# Mutating a minibinder against a folate-pathway pyrophosphokinase

The surface this binder covers is made mostly of loops, with short strands on one side and a helix on the other. It belongs to 2-amino-4-hydroxy-6-hydroxymethyldihydropteridine pyrophosphokinase from an unclassified member of candidate division Zixibacteria.

Target sequence: MTPPGEASVAYIGLGSNLGDRKQNLKEAIKEIESSEATNLVSVSCLYLTEPVEVEEPQNDFLNAVIKIETTLKPEPLLHFLKEIEKRFGRGVDSHLKPRNLDLDILLYDDLILQTESLTIPHPRLSCREFVLAPLLELQPELQNPVDGKSLNSYYEKLKGQEKASLFEDENWWRG

Starting binder: RTFIEIAKEYLDYLKEHGLDDFYAELEELYDKLIEAIDGDPEEFEEAYIELLSKINEIREFLENQ

A model of the two together, with the target as the first chain:
């Protein structure tokens, strides 16, 4: 049992560009919510993001962010999320195919951490509109642990420069 | 305490203890991050990662003293 009397706050980025994208994200949220170690606090709107055109045709991404409370430390939390990805990322030939679901730890309290498998804050936190827009919906006053500046200031620099748009409001995941 | 403040504490420590090579390396990366704060967000993220990696290298060195 984790000693402290309160859980840590984490923000999880969710993305899918294969299969039934919205359903993949809905099921991932339900899996996270079902764990006794986590409490789902809030879910952002759903965003549509164009992939970088390079090779074969790909669907646009659907992205969202959730806020959770968790008693899991960062590495156990990562492991938990990776187990969920495996259940949703498997196709007919799952070890050679792109995953249907990406789950990323964006922030974990104000922690600064780098291990072989994990970097917190996430390396793309302040440079992607599809991360910042949903994140700031959940917590508009959030500061970047790196420099103490409002993440909204980073979002303002990116707003309108990327191909990310609101796809559905915050009720998309219910039902 | 922000990561930038943590990095400044490392710089102060390195200078005080005469670890001049580490100090010079860390200062260069620190200045790069500071210059990127109000600039391109991707350059900011790259600078952050470089500085964090160097701090981890220094920390491991100090822990093995």
């Amino acid at each position: 049992m984790t000693p402290p009397g309160e859980a840590s706050v984490a923000y999880i980025g969710l993305g899918s560009n294969l299969g039934d994208r919205k359903q993949n994200l809905k099921e991932a949220i339900k899996e996270i919510e079902s764990s006794e170690a986590t409490n789902l606090v809030s879910v952002s709107c759903l965003y549509l993001t164009e992939p970088v055109e390079v090779e074969e045709p790909q669907n646009d991404f659907l992205n969202a962010v959730i806020k959770i409370e968790t008693t899991l430390k960062p590495e156990p939390l990562l492991h938990f999320l990776k187990e969920i990805e495996k259940r949703f990322g498997r196709g007919v030939d799952s070890h050679l195919k792109p995953r249907n679901l990406d789950l990323d730890i964006l922030l974990y309290d104000d922690l600064i951490l780098q291990t072989e498998s994990l970097t917190i804050p996430h390396p793309r936190l302040s440079c992607r509109e599809f991360v910042l827009a949903p994140l700031l919906e959940l917590q508009p006053e959030l500061q970047n642990p790196v420099d103490g500046k409002s993440l909204n200031s980073y979002y303002e620099k990116l707003k309108g420069q990327e191909k990310a748009s609101l796809f559905e409001d915050e009720n998309w995941w219910r039902g | 305490r922000t990561f930038i403040e943590i990095a400044k504490e490392y710089l102060d420590y390195l200078k005080e203890h005469g670890l001049d090579d580490f100090y010079a390396e860390l200062e260069e990366l620190y200045d790069k991050l500071i210059e990127a704060i109000d600039g391109d967000p991707e350059e900011f993220e790259e600078a952050y990662i470089e500085l964090l990696s160097k701090i981890n290298e220094i920390r491991e060195f100090l822990e093995n003293q």

The binder has 65 residues in three helices, and every residue below numbered above 100 belongs to the target. All structures and binding changes come from computational predictions, with nothing measured. Each design is compared with the parent sequence, the best one found up to that point.

## 1. What does isoleucine 55 to valine do?

It is predicted to strengthen binding, and Val55 enters the parent sequence. Neither side chain on this part of helix 3 steadily touches the target. Elsewhere, Glu42 gains contact with Cys127 and Glu45 stops packing against Ser126, but these shifts offer no clear explanation.

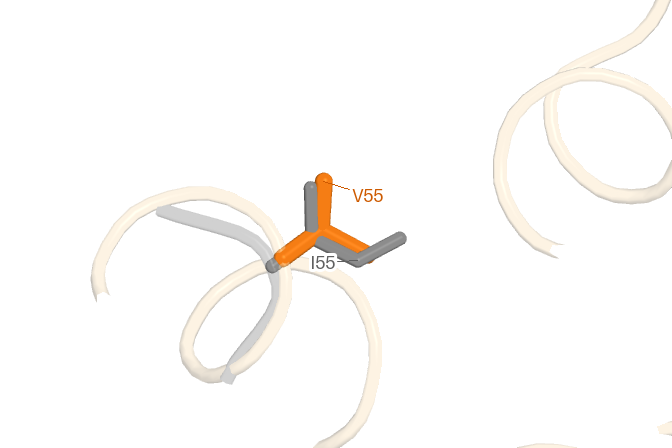
Isoleucine 55 to valine, with the old side chain gray and the new one orange; target residues, blue in close-ups, are too distant to appear here. Only one of the repeated predictions is pictured each time, with dashes for its possible hydrogen bonds; the text follows the consensus of the predictions, so the two can differ.

## 2. How about tyrosine 48 to alanine?

This mutation is predicted to weaken binding sharply. Tyr48, on helix 3, rests against Val146 and hydrogen-bonds to the Ile120 backbone. With alanine, the binder cannot be placed reliably, suggesting that the ring, its hydroxyl or both anchor the interface.

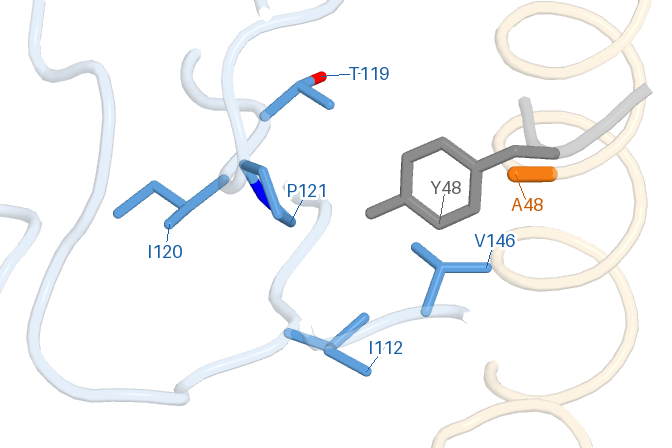
Tyrosine 48 to alanine, near Ile120 and Val146.

## 3. What follows from glutamate 45 to lysine?

Predicted binding becomes much weaker. Glu45, also on helix 3, touches Pro123 and Cys127 and hydrogen-bonds to Ser126, including its backbone. Lysine keeps only Pro123, and the binder's contacts with Lys157 fall away too. The target loop probably needs a hydrogen-bond acceptor, which lysine's side chain cannot supply.

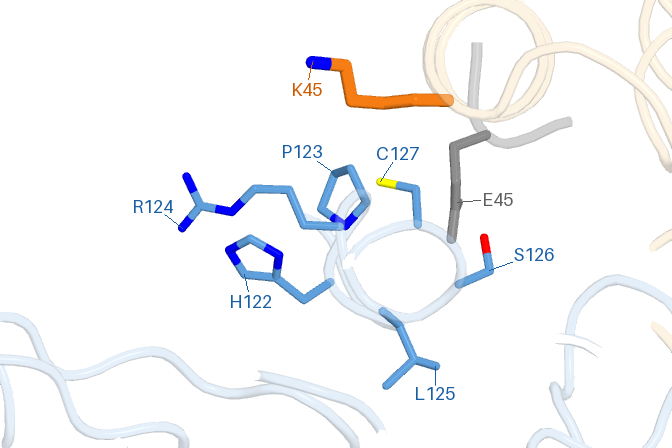
Glutamate 45 to lysine, beside the loop from His122 to Cys127.

## 4. Does glutamate 63 to alanine matter?

Predicted binding stays about the same, and the parent sequence stands. Near the end of helix 3, neither residue makes lasting contact with the target.

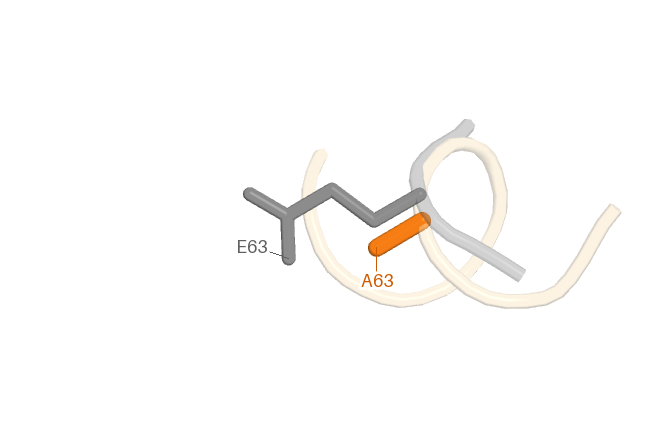
Glutamate 63 to alanine, with no target residue close enough to draw.

## 5. What about leucine 33 to glutamate, tyrosine 48 to tryptophan and leucine 52 to lysine?

Together they are predicted to weaken binding severely, and no dependable pose emerges. In the parent sequence, Leu33 on helix 2 grazes Val146, while Leu52 lies against Ile112 and Gln114. Charging these greasy positions could be costly, as could losing Tyr48's hydroxyl, but the effects cannot be separated.

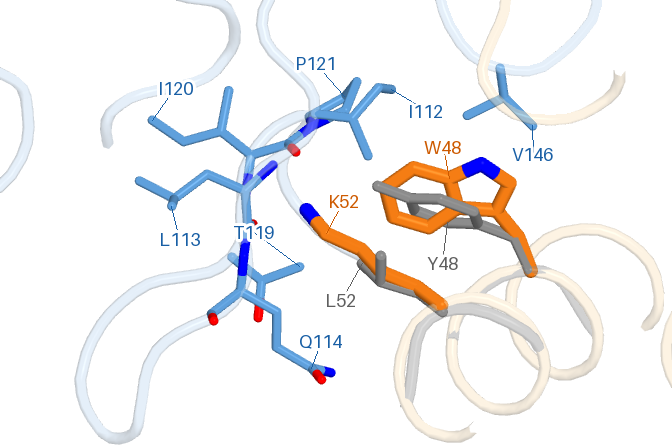
Tyrosine 48 to tryptophan and leucine 52 to lysine, overlaid on the parent pose near Ile112, Gln114 and Ile120.

## 6. How does proline 41 to glutamine fare?

It is predicted to weaken binding. Pro41, early in helix 3, sits against Cys127, Lys157 and Leu158. Glutamine retains these, reaches Tyr154 and hydrogen-bonds to the Ser126 backbone, yet Gly39 loses its bond to Lys157. Proline's rigidity may be worth more than the extra contacts.

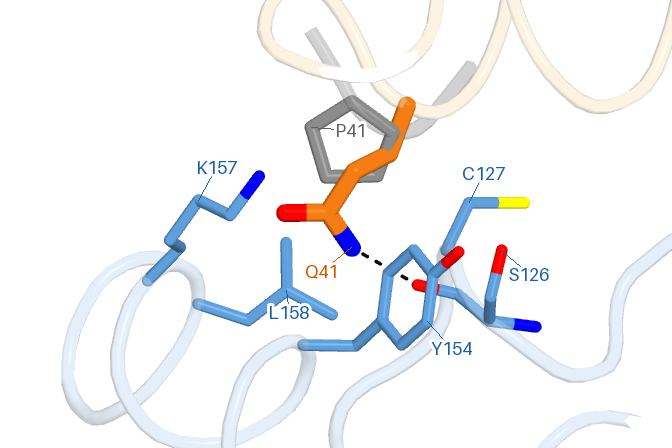
Proline 41 to glutamine, among Ser126, Cys127, Tyr154, Lys157 and Leu158.

## 7. What comes of isoleucine 49 to valine, leucine 51 to alanine and leucine 62 to isoleucine?

The trio is predicted to strengthen binding, and all three join the parent sequence. Val49 touches Pro123 as isoleucine did, while the other two helix 3 positions make no regular target contact. Tyr48 gains Ile112, but Pro41 loses Leu158 and Ser53 its bond to Gln114. Neither one mutation nor one contact can take the credit.

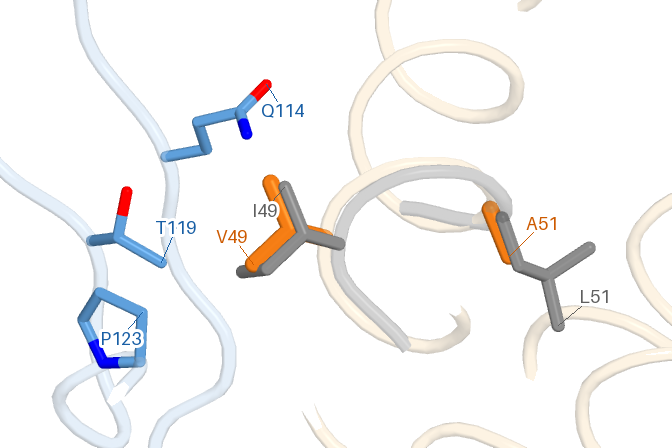
Isoleucine 49 to valine and leucine 51 to alanine, with Gln114, Thr119 and Pro123.

## 8. What happens with glutamate 45 to aspartate?

Predicted binding strengthens, so Asp45 is carried forward. It keeps glutamate's contacts, adds packing against Arg124 and Ser126, and now hydrogen-bonds to the backbones of Leu125, Ser126 and Cys127. Being one carbon shorter probably seats the carboxylate better among the loop's NH groups. Nearby, Glu42 switches its salt bridge from Arg128 to Arg124.

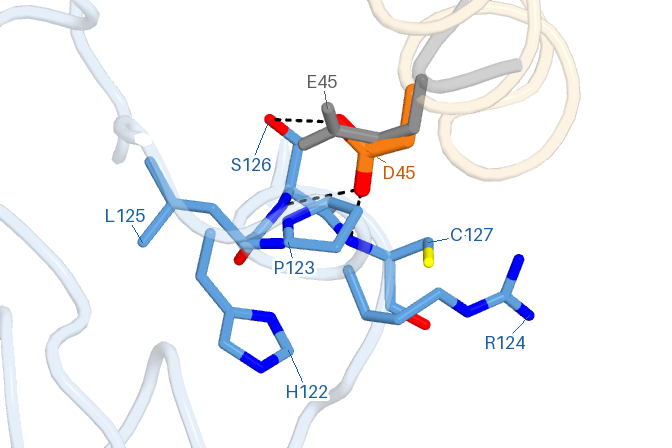
Glutamate 45 to aspartate, beside Pro123, Arg124, Leu125, Ser126 and Cys127.

## 9. Does aspartate 38 to glutamate make a difference?

Predicted binding is essentially unchanged, and Asp38 stays. In the loop before helix 3, its backbone hydrogen-bonds to Lys157, which glutamate only brushes. That bond and the Glu42–Arg124 salt bridge both disappear, so neither seems essential.

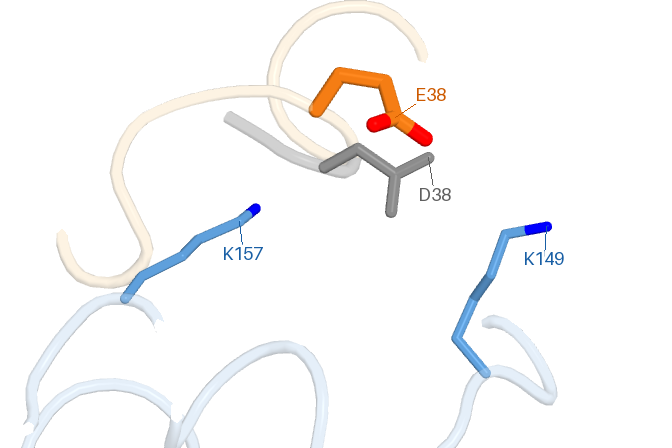
Aspartate 38 to glutamate, near Lys149 and Lys157.

## 10. And isoleucine 4 to tryptophan?

The mutation is predicted to weaken binding greatly. Ile4, on helix 1, touches Asp147 and forms a backbone-to-backbone hydrogen bond with Val146. Tryptophan keeps only the Asp147 contact, and Asp45 loses its bond to Leu125. The bulky ring may nudge the binder out of position.

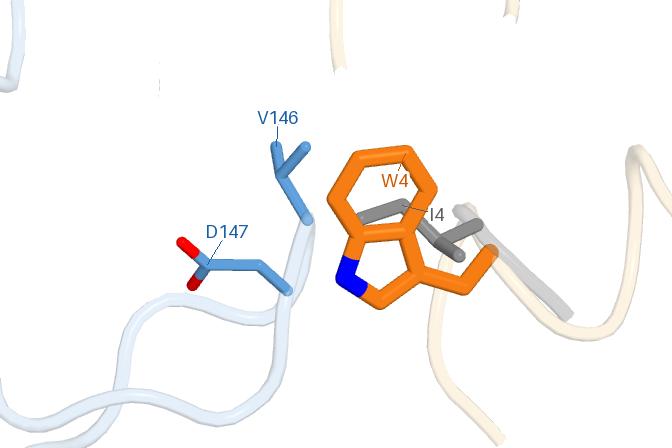
Isoleucine 4 to tryptophan, next to Val146 and Asp147.

## 11. Where does proline 41 to valine lead?

It leads to weaker predicted binding. Valine meets the same Cys127, Tyr154, Lys157 and Leu158 as proline, so local contacts do not explain the loss. As with glutamine, giving up proline's backbone constraint is a plausible cause.

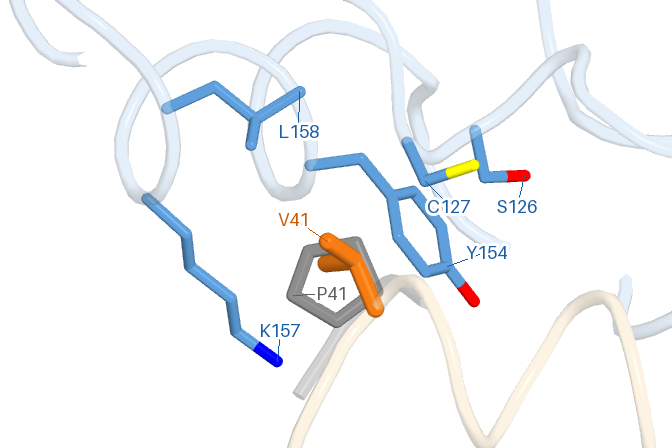
Proline 41 to valine, with Cys127, Tyr154, Lys157 and Leu158.

## 12. What do phenylalanine 3 to threonine, isoleucine 6 to tyrosine and proline 41 to lysine do?

Predicted binding drops steeply, leaving the binder's placement uncertain. On helix 1 of the parent sequence, Phe3 covers Ile112 and Val146 and makes backbone bonds to Pro145 and Val146, while Ile6 touches Ile112. Disturbing this hydrophobic cluster may hurt, though Pro41 is removed at the same time.

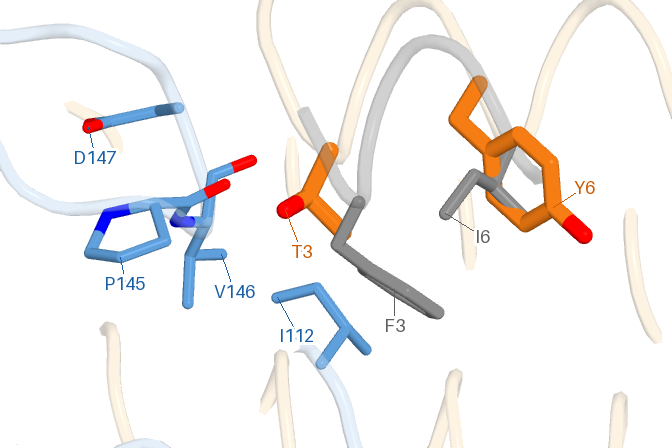
Phenylalanine 3 to threonine and isoleucine 6 to tyrosine, overlaid on the parent pose near Ile112, Pro145 and Val146.

## 13. What is the effect of aspartate 38 to tyrosine?

It is predicted to weaken binding substantially. Tyrosine merely skims Lys149 and Lys157, the backbone bond to Lys157 goes, and Ile37 leaves Asp147. Glutamate lost the same bond harmlessly, so the cause may instead be added bulk or the missing negative charge beside two lysines.

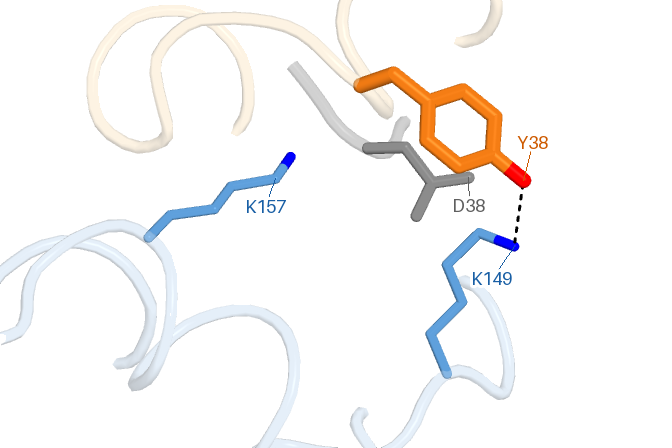
Aspartate 38 to tyrosine, near Lys149 and Lys157.

## 14. How do phenylalanine 44 to tyrosine, aspartate 45 to phenylalanine and serine 53 to alanine combine?

The result is far weaker predicted binding. Tyr44 still lies against Val146 and Tyr154, and hydrogen-bonds to Asp147 where phenylalanine packed. Phe45 touches only Pro123, and Ala53 cannot make serine's bond to Gln114. Losing Asp45's hydrogen bonds is a likely contributor, though this design does not isolate it.

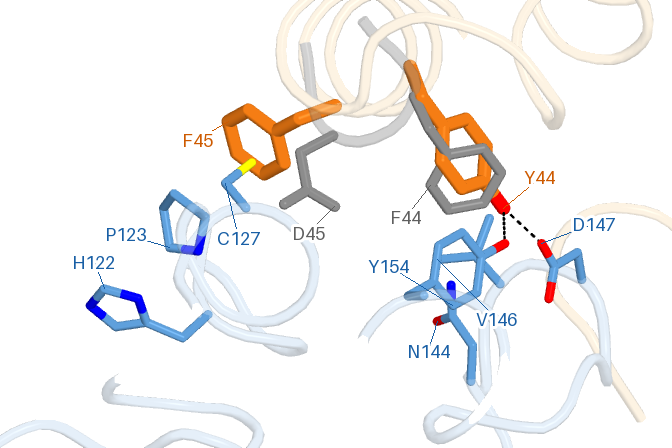
Phenylalanine 44 to tyrosine and aspartate 45 to phenylalanine, with Pro123, Cys127, Val146, Asp147 and Tyr154.

## 15. What about isoleucine 4 to valine, aspartate 45 to threonine and tyrosine 48 to lysine?

This set is predicted to weaken binding drastically and yields no trustworthy pose. It trims the side chain beside Asp147, removes the loop-binding carboxylate, and puts a charge where Tyr48's ring meets Ile112, Pro121 and Val146. Any of these could contribute.

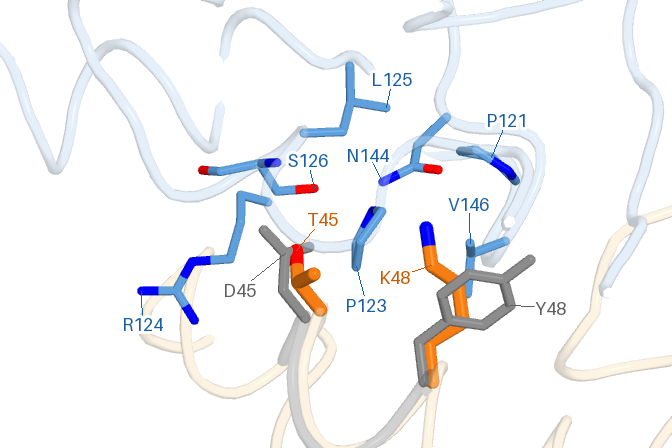
Tyrosine 48 to lysine and aspartate 45 to threonine, overlaid on the parent pose near Pro121, Ser126 and Val146.

## 16. How do proline 41 to arginine, tyrosine 48 to phenylalanine and leucine 52 to phenylalanine fare?

Predicted binding suffers badly, with no convincing placement of the binder. Phe48 keeps a ring but lacks the hydroxyl that reaches Ile120. With Pro41 also gone and a larger residue replacing Leu52 against Gln114, the hydroxyl's own worth remains unknown.

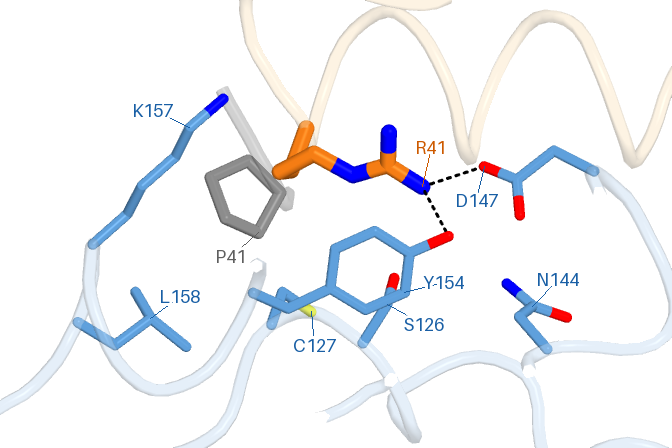
Proline 41 to arginine, near Cys127, Tyr154, Lys157 and Leu158.

## 17. What does asparagine 56 to methionine change?

It is predicted to weaken binding. Asn56, on helix 3, hydrogen-bonds to Gln114, whereas methionine hardly reaches it. Tyr48's contact with Ile112 and Glu42's salt bridge also lapse. This edge of the site appears to prefer a polar partner.

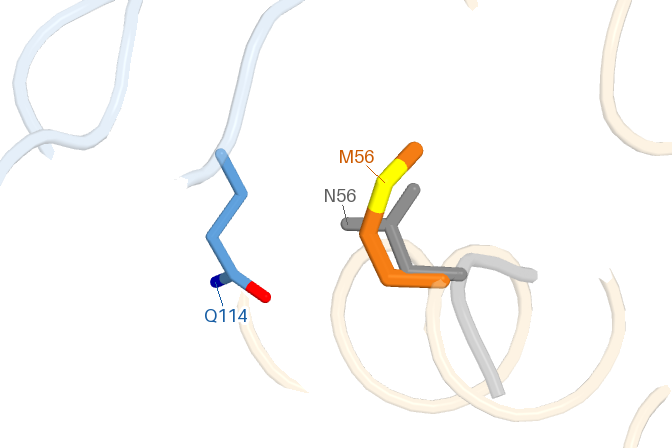
Asparagine 56 to methionine, beside Gln114.

## 18. What follows from threonine 2 to arginine, isoleucine 37 to valine and phenylalanine 44 to alanine?

The combination is predicted to weaken binding heavily, and the pose becomes unreliable. All three original residues touch Asp147, with Ile37 also meeting Lys149 and Phe44 covering Val146 and Tyr154. Removing Phe44's ring could leave a cavity, but its share of the loss is unknown.

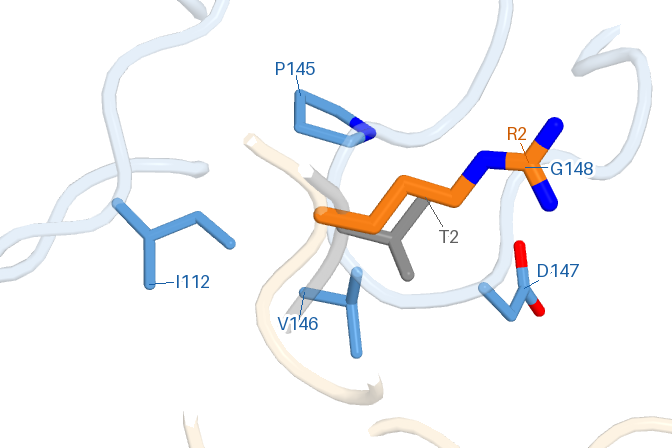
Threonine 2 to arginine, near Pro145, Val146, Asp147 and Gly148.

## 19. What does aspartate 45 to threonine do alone?

Predicted binding is much weaker. Threonine touches Pro123 and bonds to its backbone, but loses aspartate's hydrogen bonds to Leu125, Ser126 and Cys127. A single neutral hydroxyl apparently cannot replace the carboxylate.

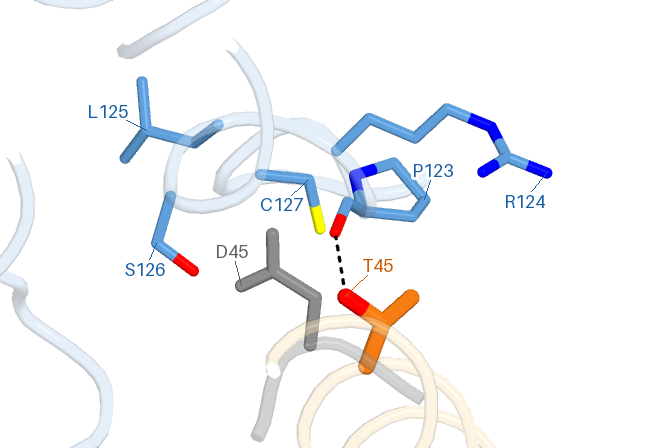
Aspartate 45 to threonine, beside the loop from Pro123 to Cys127.

## What does this target want from a binder?

The best sequence is design 8, which carries Asp45, Val49, Ala51, Val55 and Ile62 and is predicted to bind far more strongly than the starting binder.

Final binder: RTFIEIAKEYLDYLKEHGLDDFYAELEELYDKLIEAIDGDPEEFDEAYVEALSKVNEIREFIENQ

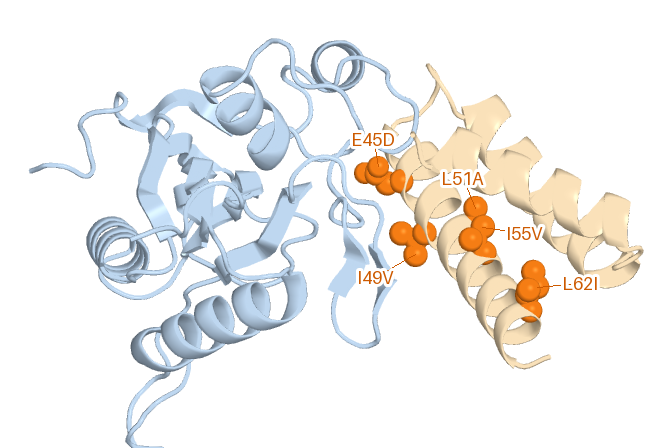
The final complex, with the target pale blue, the binder pale orange and the mutated side chains as orange spheres.

Most clearly, the predictions favor a carboxylate at binder position 45, facing the Leu125–Cys127 backbone, with aspartate ahead of glutamate. They also favor tyrosine at 48, which combines hydrophobic packing with a bond to Ile120, proline at 41, and a polar residue such as asparagine at 56 for Gln114.

Phe3, Ile4 and Phe44 surround Val146 and Asp147 in the modelled complex. They look worth keeping, although the two phenylalanines change only alongside other mutations. The smaller residues at 49, 51 and 55 accompany predicted gains that the contacts do not explain.

The predictions argue against lysine or threonine at 45, stripping the ring from 48, replacing Pro41, and placing large aromatics at 4 or 38.